The target is a DUF3574 domain-containing protein from Kozakia baliensis. Its site is a largely helical surface that mixes nonpolar and charged side chains, and the binder is a 76-residue minibinder. All structures and binding effects described here are computed, not measured.

Target sequence: MRSFFFIALCFLAACTSSSPHDICLAYGTHADRQIQMLFGLSRPDGTPVTEKEWQDFLAEVVTPLFPNGFSVINASGQWQDRMSHRVTHEDSRLLWIATPENRDLGHRVAIIRDAYKARFQQQSVGLLIQAGCEAF

Starting binder sequence: SAIMALRGKVALLARIVNKPDATDAQKDAYIAALKELKEVDPEYFELLKPVLNAQIKRLEKMGDKSLVNRIREVMA

Modelled complex:
């Protein structure tokens, strides 16, 4: 009778519900970290961040920190100013990185955001962090 | 915060000293800022090293061996 309880407990443990990791396995993928950063292309003086300046920023700062690669998406933002009620438009770049979780990612992201803000006098760089699945 | 201001100073000076018209005073300010960052924010500095290595490669192509050696000394 005592050995029967140990066998039953092992079978019950095998029936646990799925986790985010199990979803990735179901699609033949691995758990990852999805990082999206949004970069405005307007300087405070109204002049644009040029394509050359953007490509230099990627080569000098982003690629050394994420050498395995990333995607860049052209975007535009629109919002209404709370005080004037004017609609503001700004061209932007969305940097998208899918990478395995690593405790260094917070610092790598901070370095990229700090460099962009300093180089182009930006107040902020948008940041979205999500859990995801990847296959490459 | 004081650390965030230092991170910004390093990033700004890095762009300045990458140009051929950078002054010796600007290079000195950059090296001083890197040393301070390494002291007060060592984990951030460690993760900055790939960016510094890419900077070194560009500065070597420009022929600034003195600045390259100074950056390498801070990284050691």
């Amino acid at each position: 009778m005592r050995s029967f309880f140990f066998i039953a407990l092992c079978f019950l443990a095998a029936c646990t519900s799925s986790s985010p990791h199990d979803i990735c396995l179901a699609y033949g993928t691995h758990a990852d970290r999805q990082i999206q950063m949004l970069f405005g292309l307007s300087r405070p003086d109204g002049t644009p961040v040029t394509e050359k300046e953007w490509q230099d920023f990627l080569a000098e700062v982003v690629t050394p920190l994420f050498p395995n690669g990333f995607s860049v998406i052209n975007a535009s933002g629109q919002w209404q100013d709370r005080m004037s009620h004017r609609v503001t438009h700004e061209d932007s770049r969305l940097l998208w990185i899918a990478t395995p979780e690593n405790r260094d990612l917070g610092h790598r992201v901070a370095i990229i955001r700090d460099a962009y803000k300093a180089r182009f006098q930006q107040q902020s760089v948008g940041l979205l962090i999500q859990a995801g699945c990847e296959a490459f | 915060s004081a650390i965030m201001a230092l991170r910004g100073k390093v990033a700004l000076l890095a762009r300045i000293v990458n140009k051929p018209d950078a002054t010796d005073a600007q290079k000195d300010a950059y090296i001083a800022a890197l040393k301070e960052l390494k002291e007060v924010d060592p984990e951030y500095f460690e993760l900055l090293k790939p960016v510094l290595n890419a900077q070194i490669k560009r500065l070597e192509k420009m022929g600034d061996k003195s600045l390259v050696n100074r950056i390498r000394e801070v990284m050691a």

In the starting model, binder helix 3 lies across two stretches of the target, E60 to L65 and D104 to D114. Binder helix 1 meets target D114, A115 and R119. Each design mutates the incumbent, the best binder so far, and is compared with it.

## Design 1: R7Y

R7, in binder helix 1, rests against target D114. Replacing it with tyrosine gives a large predicted loss. Y7 still touches D114, but binder Y44 loses contact with target A110. A neutral, bulky ring may suit this acidic neighbor less well than a flexible cation.

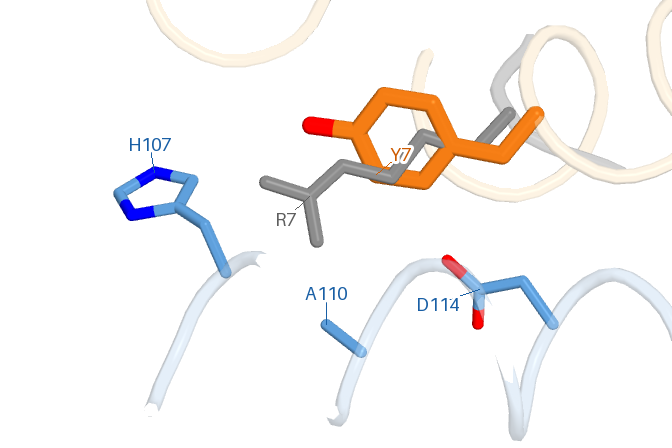
R7Y near target H107, A110 and D114, with the old side chain in gray, the new one in orange and target residues in blue. Dashes in these pictures mark polar contacts in a single prediction; the text counts only contacts that most of the models share.

## Design 2: A54V

A54, in binder helix 3, touches target P64. With valine, computed binding goes up, and this design becomes the incumbent. V54 reaches target E60 as well as P64, and binder R58 gains a salt bridge to E60. Binder R7 and A11 ease off target D114 and A115, respectively, and binder R15 no longer holds its charge close to target R119. The branched side chain probably fills space that alanine leaves open.

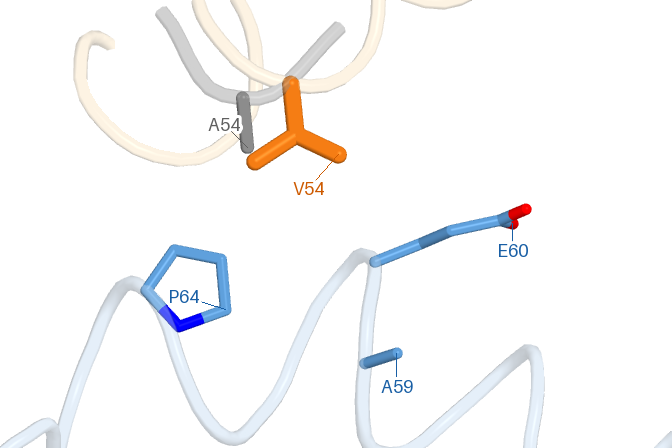
A54V with target A59, E60 and P64.

## Design 3: V51R

Arginine replaces binder V51, which sits in helix 3 against target V61 and L65. Computed binding drops sharply, and the binder can no longer be placed reliably. A long, charged side chain is probably hard to accommodate on this nonpolar patch.

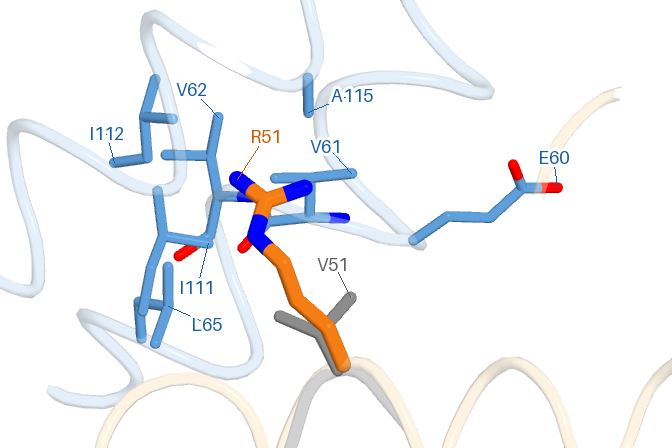
V51R overlaid on the incumbent's pose, with target E60, V61, V62, L65, I111, I112 and A115.

## Design 4: L47R

Binder L47, a helical turn earlier, lies against target D104 and H107. Arginine here brings a large predicted loss. No dependable bound arrangement emerges, suggesting that the position needs leucine's nonpolar packing despite the nearby aspartate.

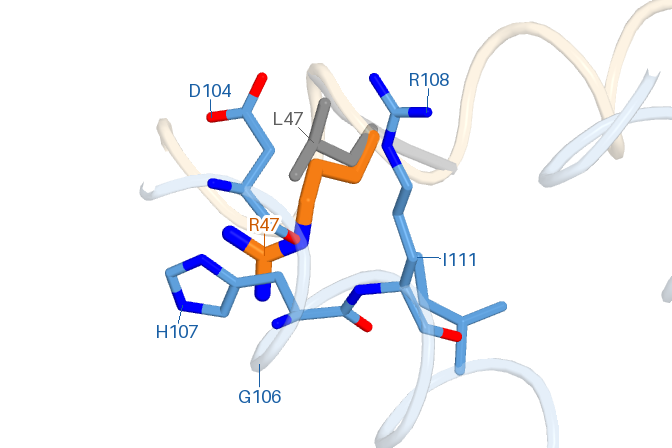
L47R overlaid on the incumbent's pose, with target D104, G106, H107, R108 and I111.

## Design 5: Y44D

Y44, in binder helix 3, contacts target H107, A110 and I111 and hydrogen-bonds to D114. When it becomes aspartate, computed binding falls steeply. D44 hydrogen-bonds to H107 and touches I111, while binder M4 meets target D114 and binder R7 meets target A110 and I111. These contacts apparently cannot replace the ring's broad surface and its hydrogen bond to D114.

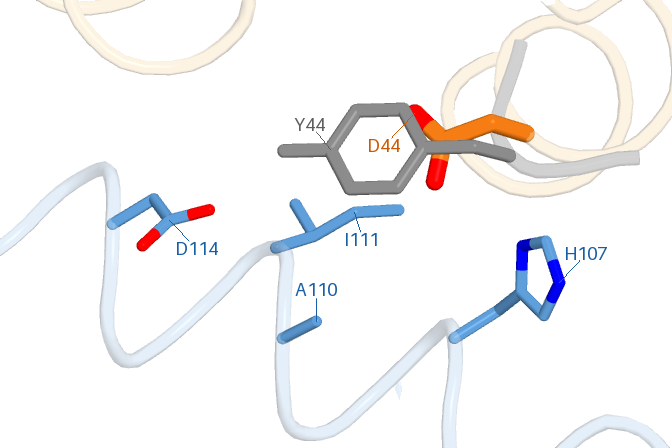
Y44D with target H107, A110, I111 and D114.

## Design 6: R58E

This mutation reverses the charge of binder R58, the helix 3 partner of target E60 in a salt bridge. The predicted loss is large, and the binder's placement becomes uncertain. Repulsion between two carboxylates is a plausible cause.

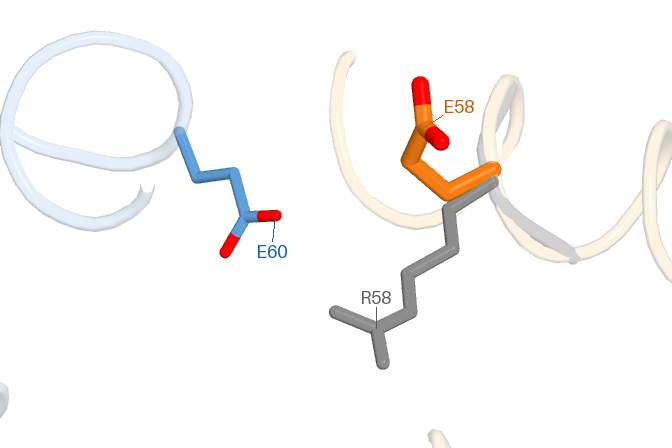
R58E overlaid on the incumbent's pose, with target E60.

## Design 7: R58L

Leucine puts an uncharged side chain where binder R58 pairs with target E60. Computed binding again goes far down. L58 makes no persistent contact with the target, so losing the salt bridge seems costly even without added repulsion.

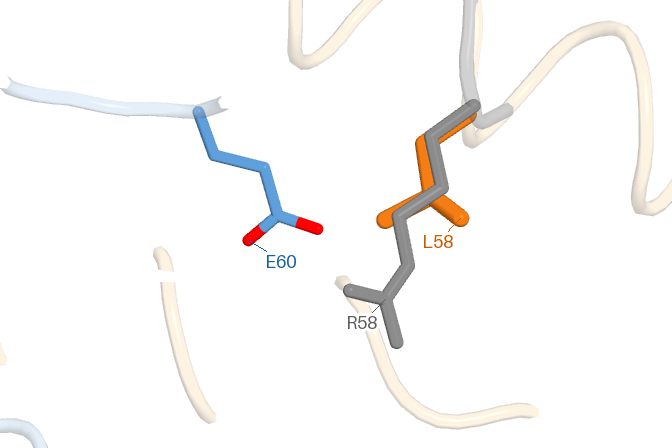
R58L beside target E60.

## Design 8: L47T

Threonine replaces binder L47, the leucine against target D104 and H107. A large predicted loss follows, with no well-defined complex. Threonine is shorter, more polar and less favorable in helices. Together with L47R, this suggests a need for nonpolar bulk of about leucine's size.

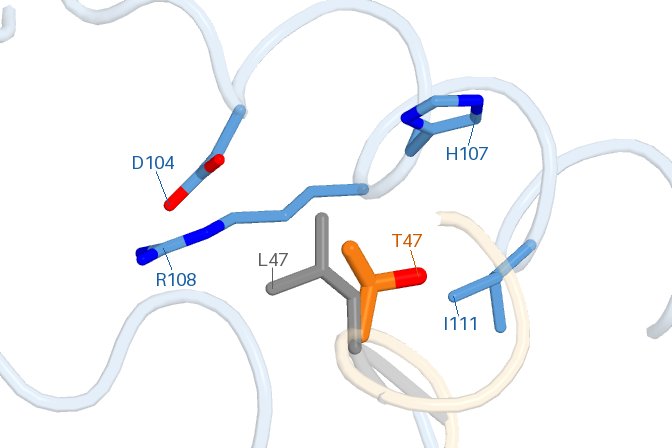
L47T overlaid on the incumbent's pose, with target D104, H107, R108 and I111.

## Design 9: R7N

In the incumbent, binder R7 only grazes target H107, A110 and D114. Asparagine sends computed binding sharply down. N7 touches D114 and hydrogen-bonds to it, while the positive charges of binder R15 and target R119 draw close again. That repulsion and the loss of a cation near D114 may outweigh the new hydrogen bond.

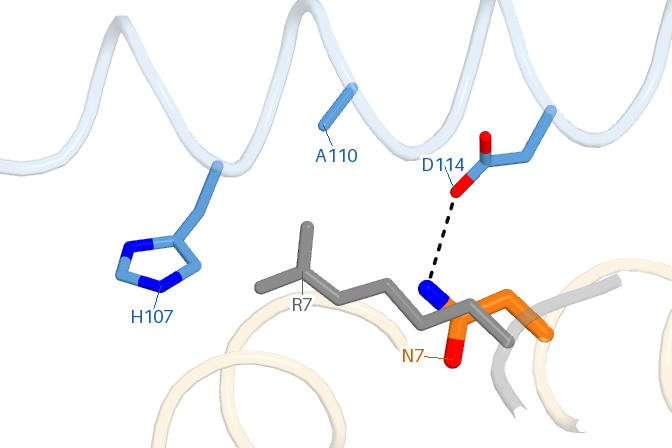
R7N with target H107, A110 and D114.

## Design 10: E43Q

E43, in binder helix 3, leans on target H107. Its neutral counterpart, glutamine, leaves computed binding essentially unchanged, and the incumbent stays. Q43 keeps the H107 contact, which appears to depend more on shape than on charge.

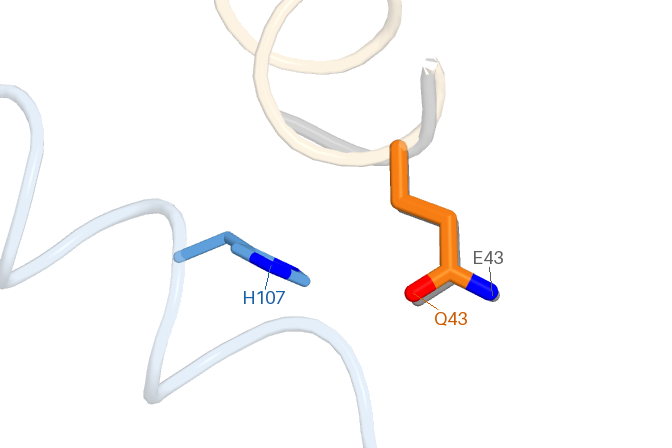
E43Q beside target H107.

## Design 11: R15H

Histidine replaces binder R15, which lies in helix 1 against target R119. The result is a predicted gain, making A54V+R15H the incumbent. H15 retains the R119 contact, and elsewhere binder E43 forms a salt bridge with target R103. A mostly neutral ring is plausibly a better neighbor for arginine, although the new salt bridge may also contribute.

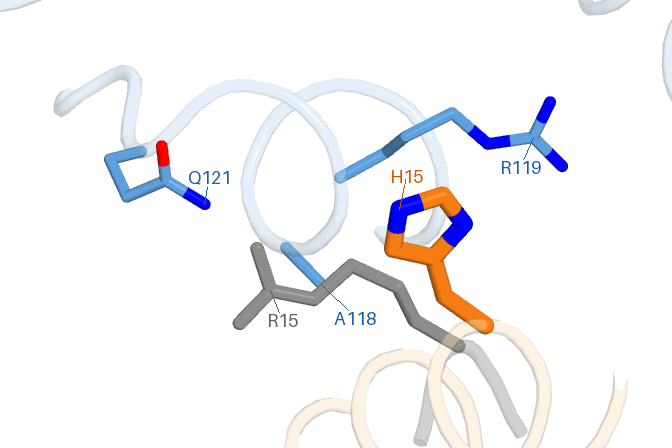
R15H with target A118, R119 and Q121.

## Design 12: D41T

D41, in a binder loop, makes only glancing contact with target H107. Computed binding holds level with threonine, and the mutation is not kept. T41 has no lasting target contact. Binder R7 and A11 now touch target D114, with R7 forming a salt bridge, while the bridge from binder E43 to target R103 disappears. These changes may offset one another.

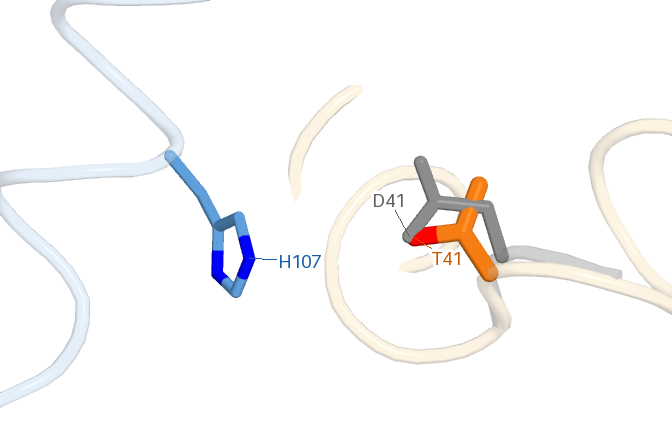
D41T beside target H107.

## Design 13: Y44L

Leucine takes the place of binder Y44, which covers target H107, A110 and I111 and hydrogen-bonds to D114. Computed binding goes down. L44 keeps only H107 and I111, and binder E43 leaves H107, although binder R7 and A11 engage D114. Leucine seems to supply part of the ring's packing, but it lacks the reach and the hydroxyl.

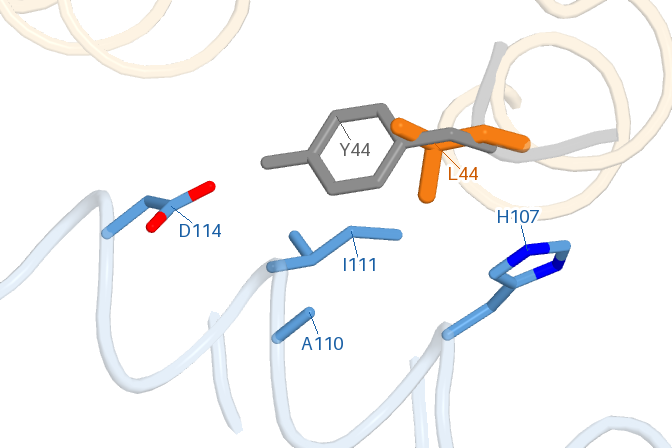
Y44L with target H107, A110, I111 and D114.

## Design 14: Y44A

Alanine removes the ring and hydroxyl through which binder Y44 meets target H107, A110, I111 and D114. This produces a large predicted loss. A44 touches only H107. Binder R7 and A11 again engage D114, and binder E43 approaches the similarly charged target D104. The milder loss with leucine suggests that nonpolar bulk matters here in its own right.

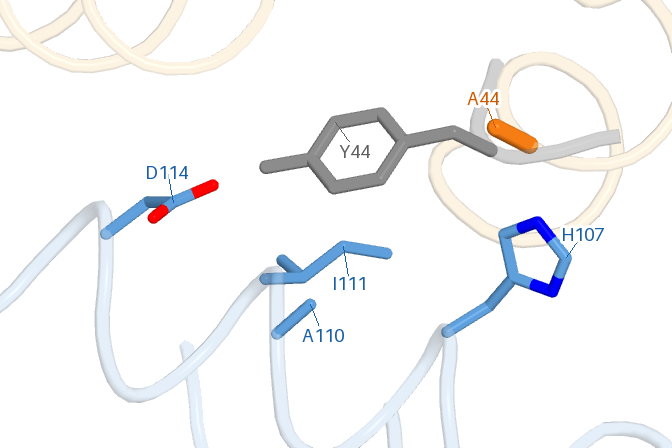
Y44A with target H107, A110, I111 and D114.

## Design 15: P50M

P50, in binder helix 3, sits against target P64. Methionine makes no clear difference to computed binding, so proline is retained. M50 reaches target P64, L65 and R108, and binder L47 also meets R108. The added contacts do not explain the flat result, though ordering a flexible side chain may carry a cost.

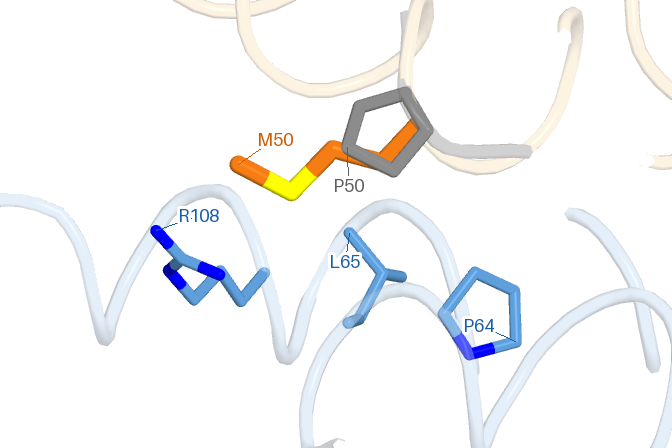
P50M with target P64, L65 and R108.

## Design 16: R7Q

Glutamine replaces binder R7, which lightly brushes target H107, A110 and D114. Computed binding falls far below the incumbent's. Q7 only skims D114, and binder E43 loses its salt bridge to target R103. The sparse local contacts explain little, but all three replacements of R7 remove a positive charge near D114, a possible common cause.

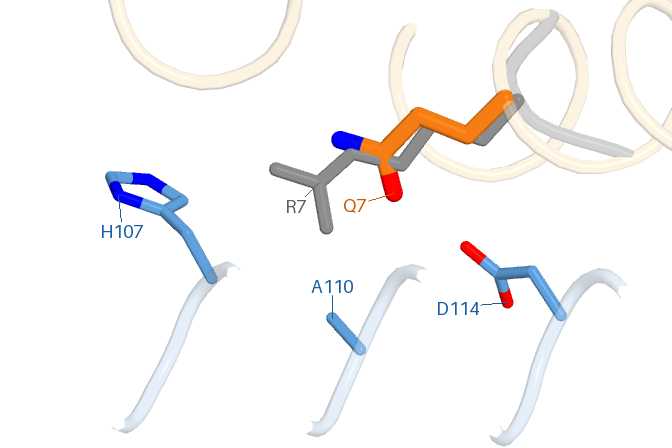
R7Q with target H107, A110 and D114.

## Final design

The best design is A54V+R15H. It shows a large predicted gain over the starting binder, and its interface is modelled with confidence.

Final binder sequence: SAIMALRGKVALLAHIVNKPDATDAQKDAYIAALKELKEVDPEYFELLKPVLNVQIKRLEKMGDKSLVNRIREVMA

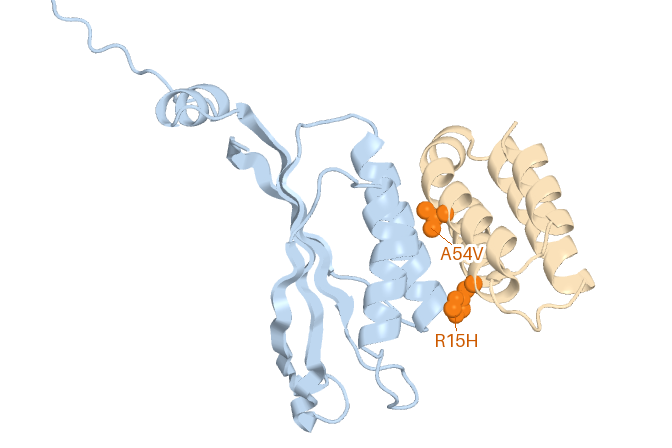
The final complex, with the target in pale blue, the binder in pale orange and the side chains of A54V+R15H as orange spheres.

## What the target wants from a binder

The predictions favor an interface carried by binder helix 3. Position 44 does best with tyrosine, whose ring spans target H107, A110 and I111 while it hydrogen-bonds to D114. Nonpolar side chains suit the middle of the helix: L47 against target D104 and H107, V51 against target V61 and L65, and valine over alanine at 54, against target E60 and P64. Binder L48 also touches target I111 but is untested. Position 58 favors arginine, paired with target E60.

In binder helix 1, the predictions favor histidine over arginine at 15, beside target R119, and arginine at 7, near target D114, despite its light contact. Binder positions 41, 43 and 50 each tolerate the one substitution tried, although E43Q is tested only before the salt bridge to target R103 appears.

The changes to avoid, as judged by computed binding, are shrinking binder Y44, placing charged or polar residues at 47 or arginine at 51, and removing the positive charge at 7 or 58.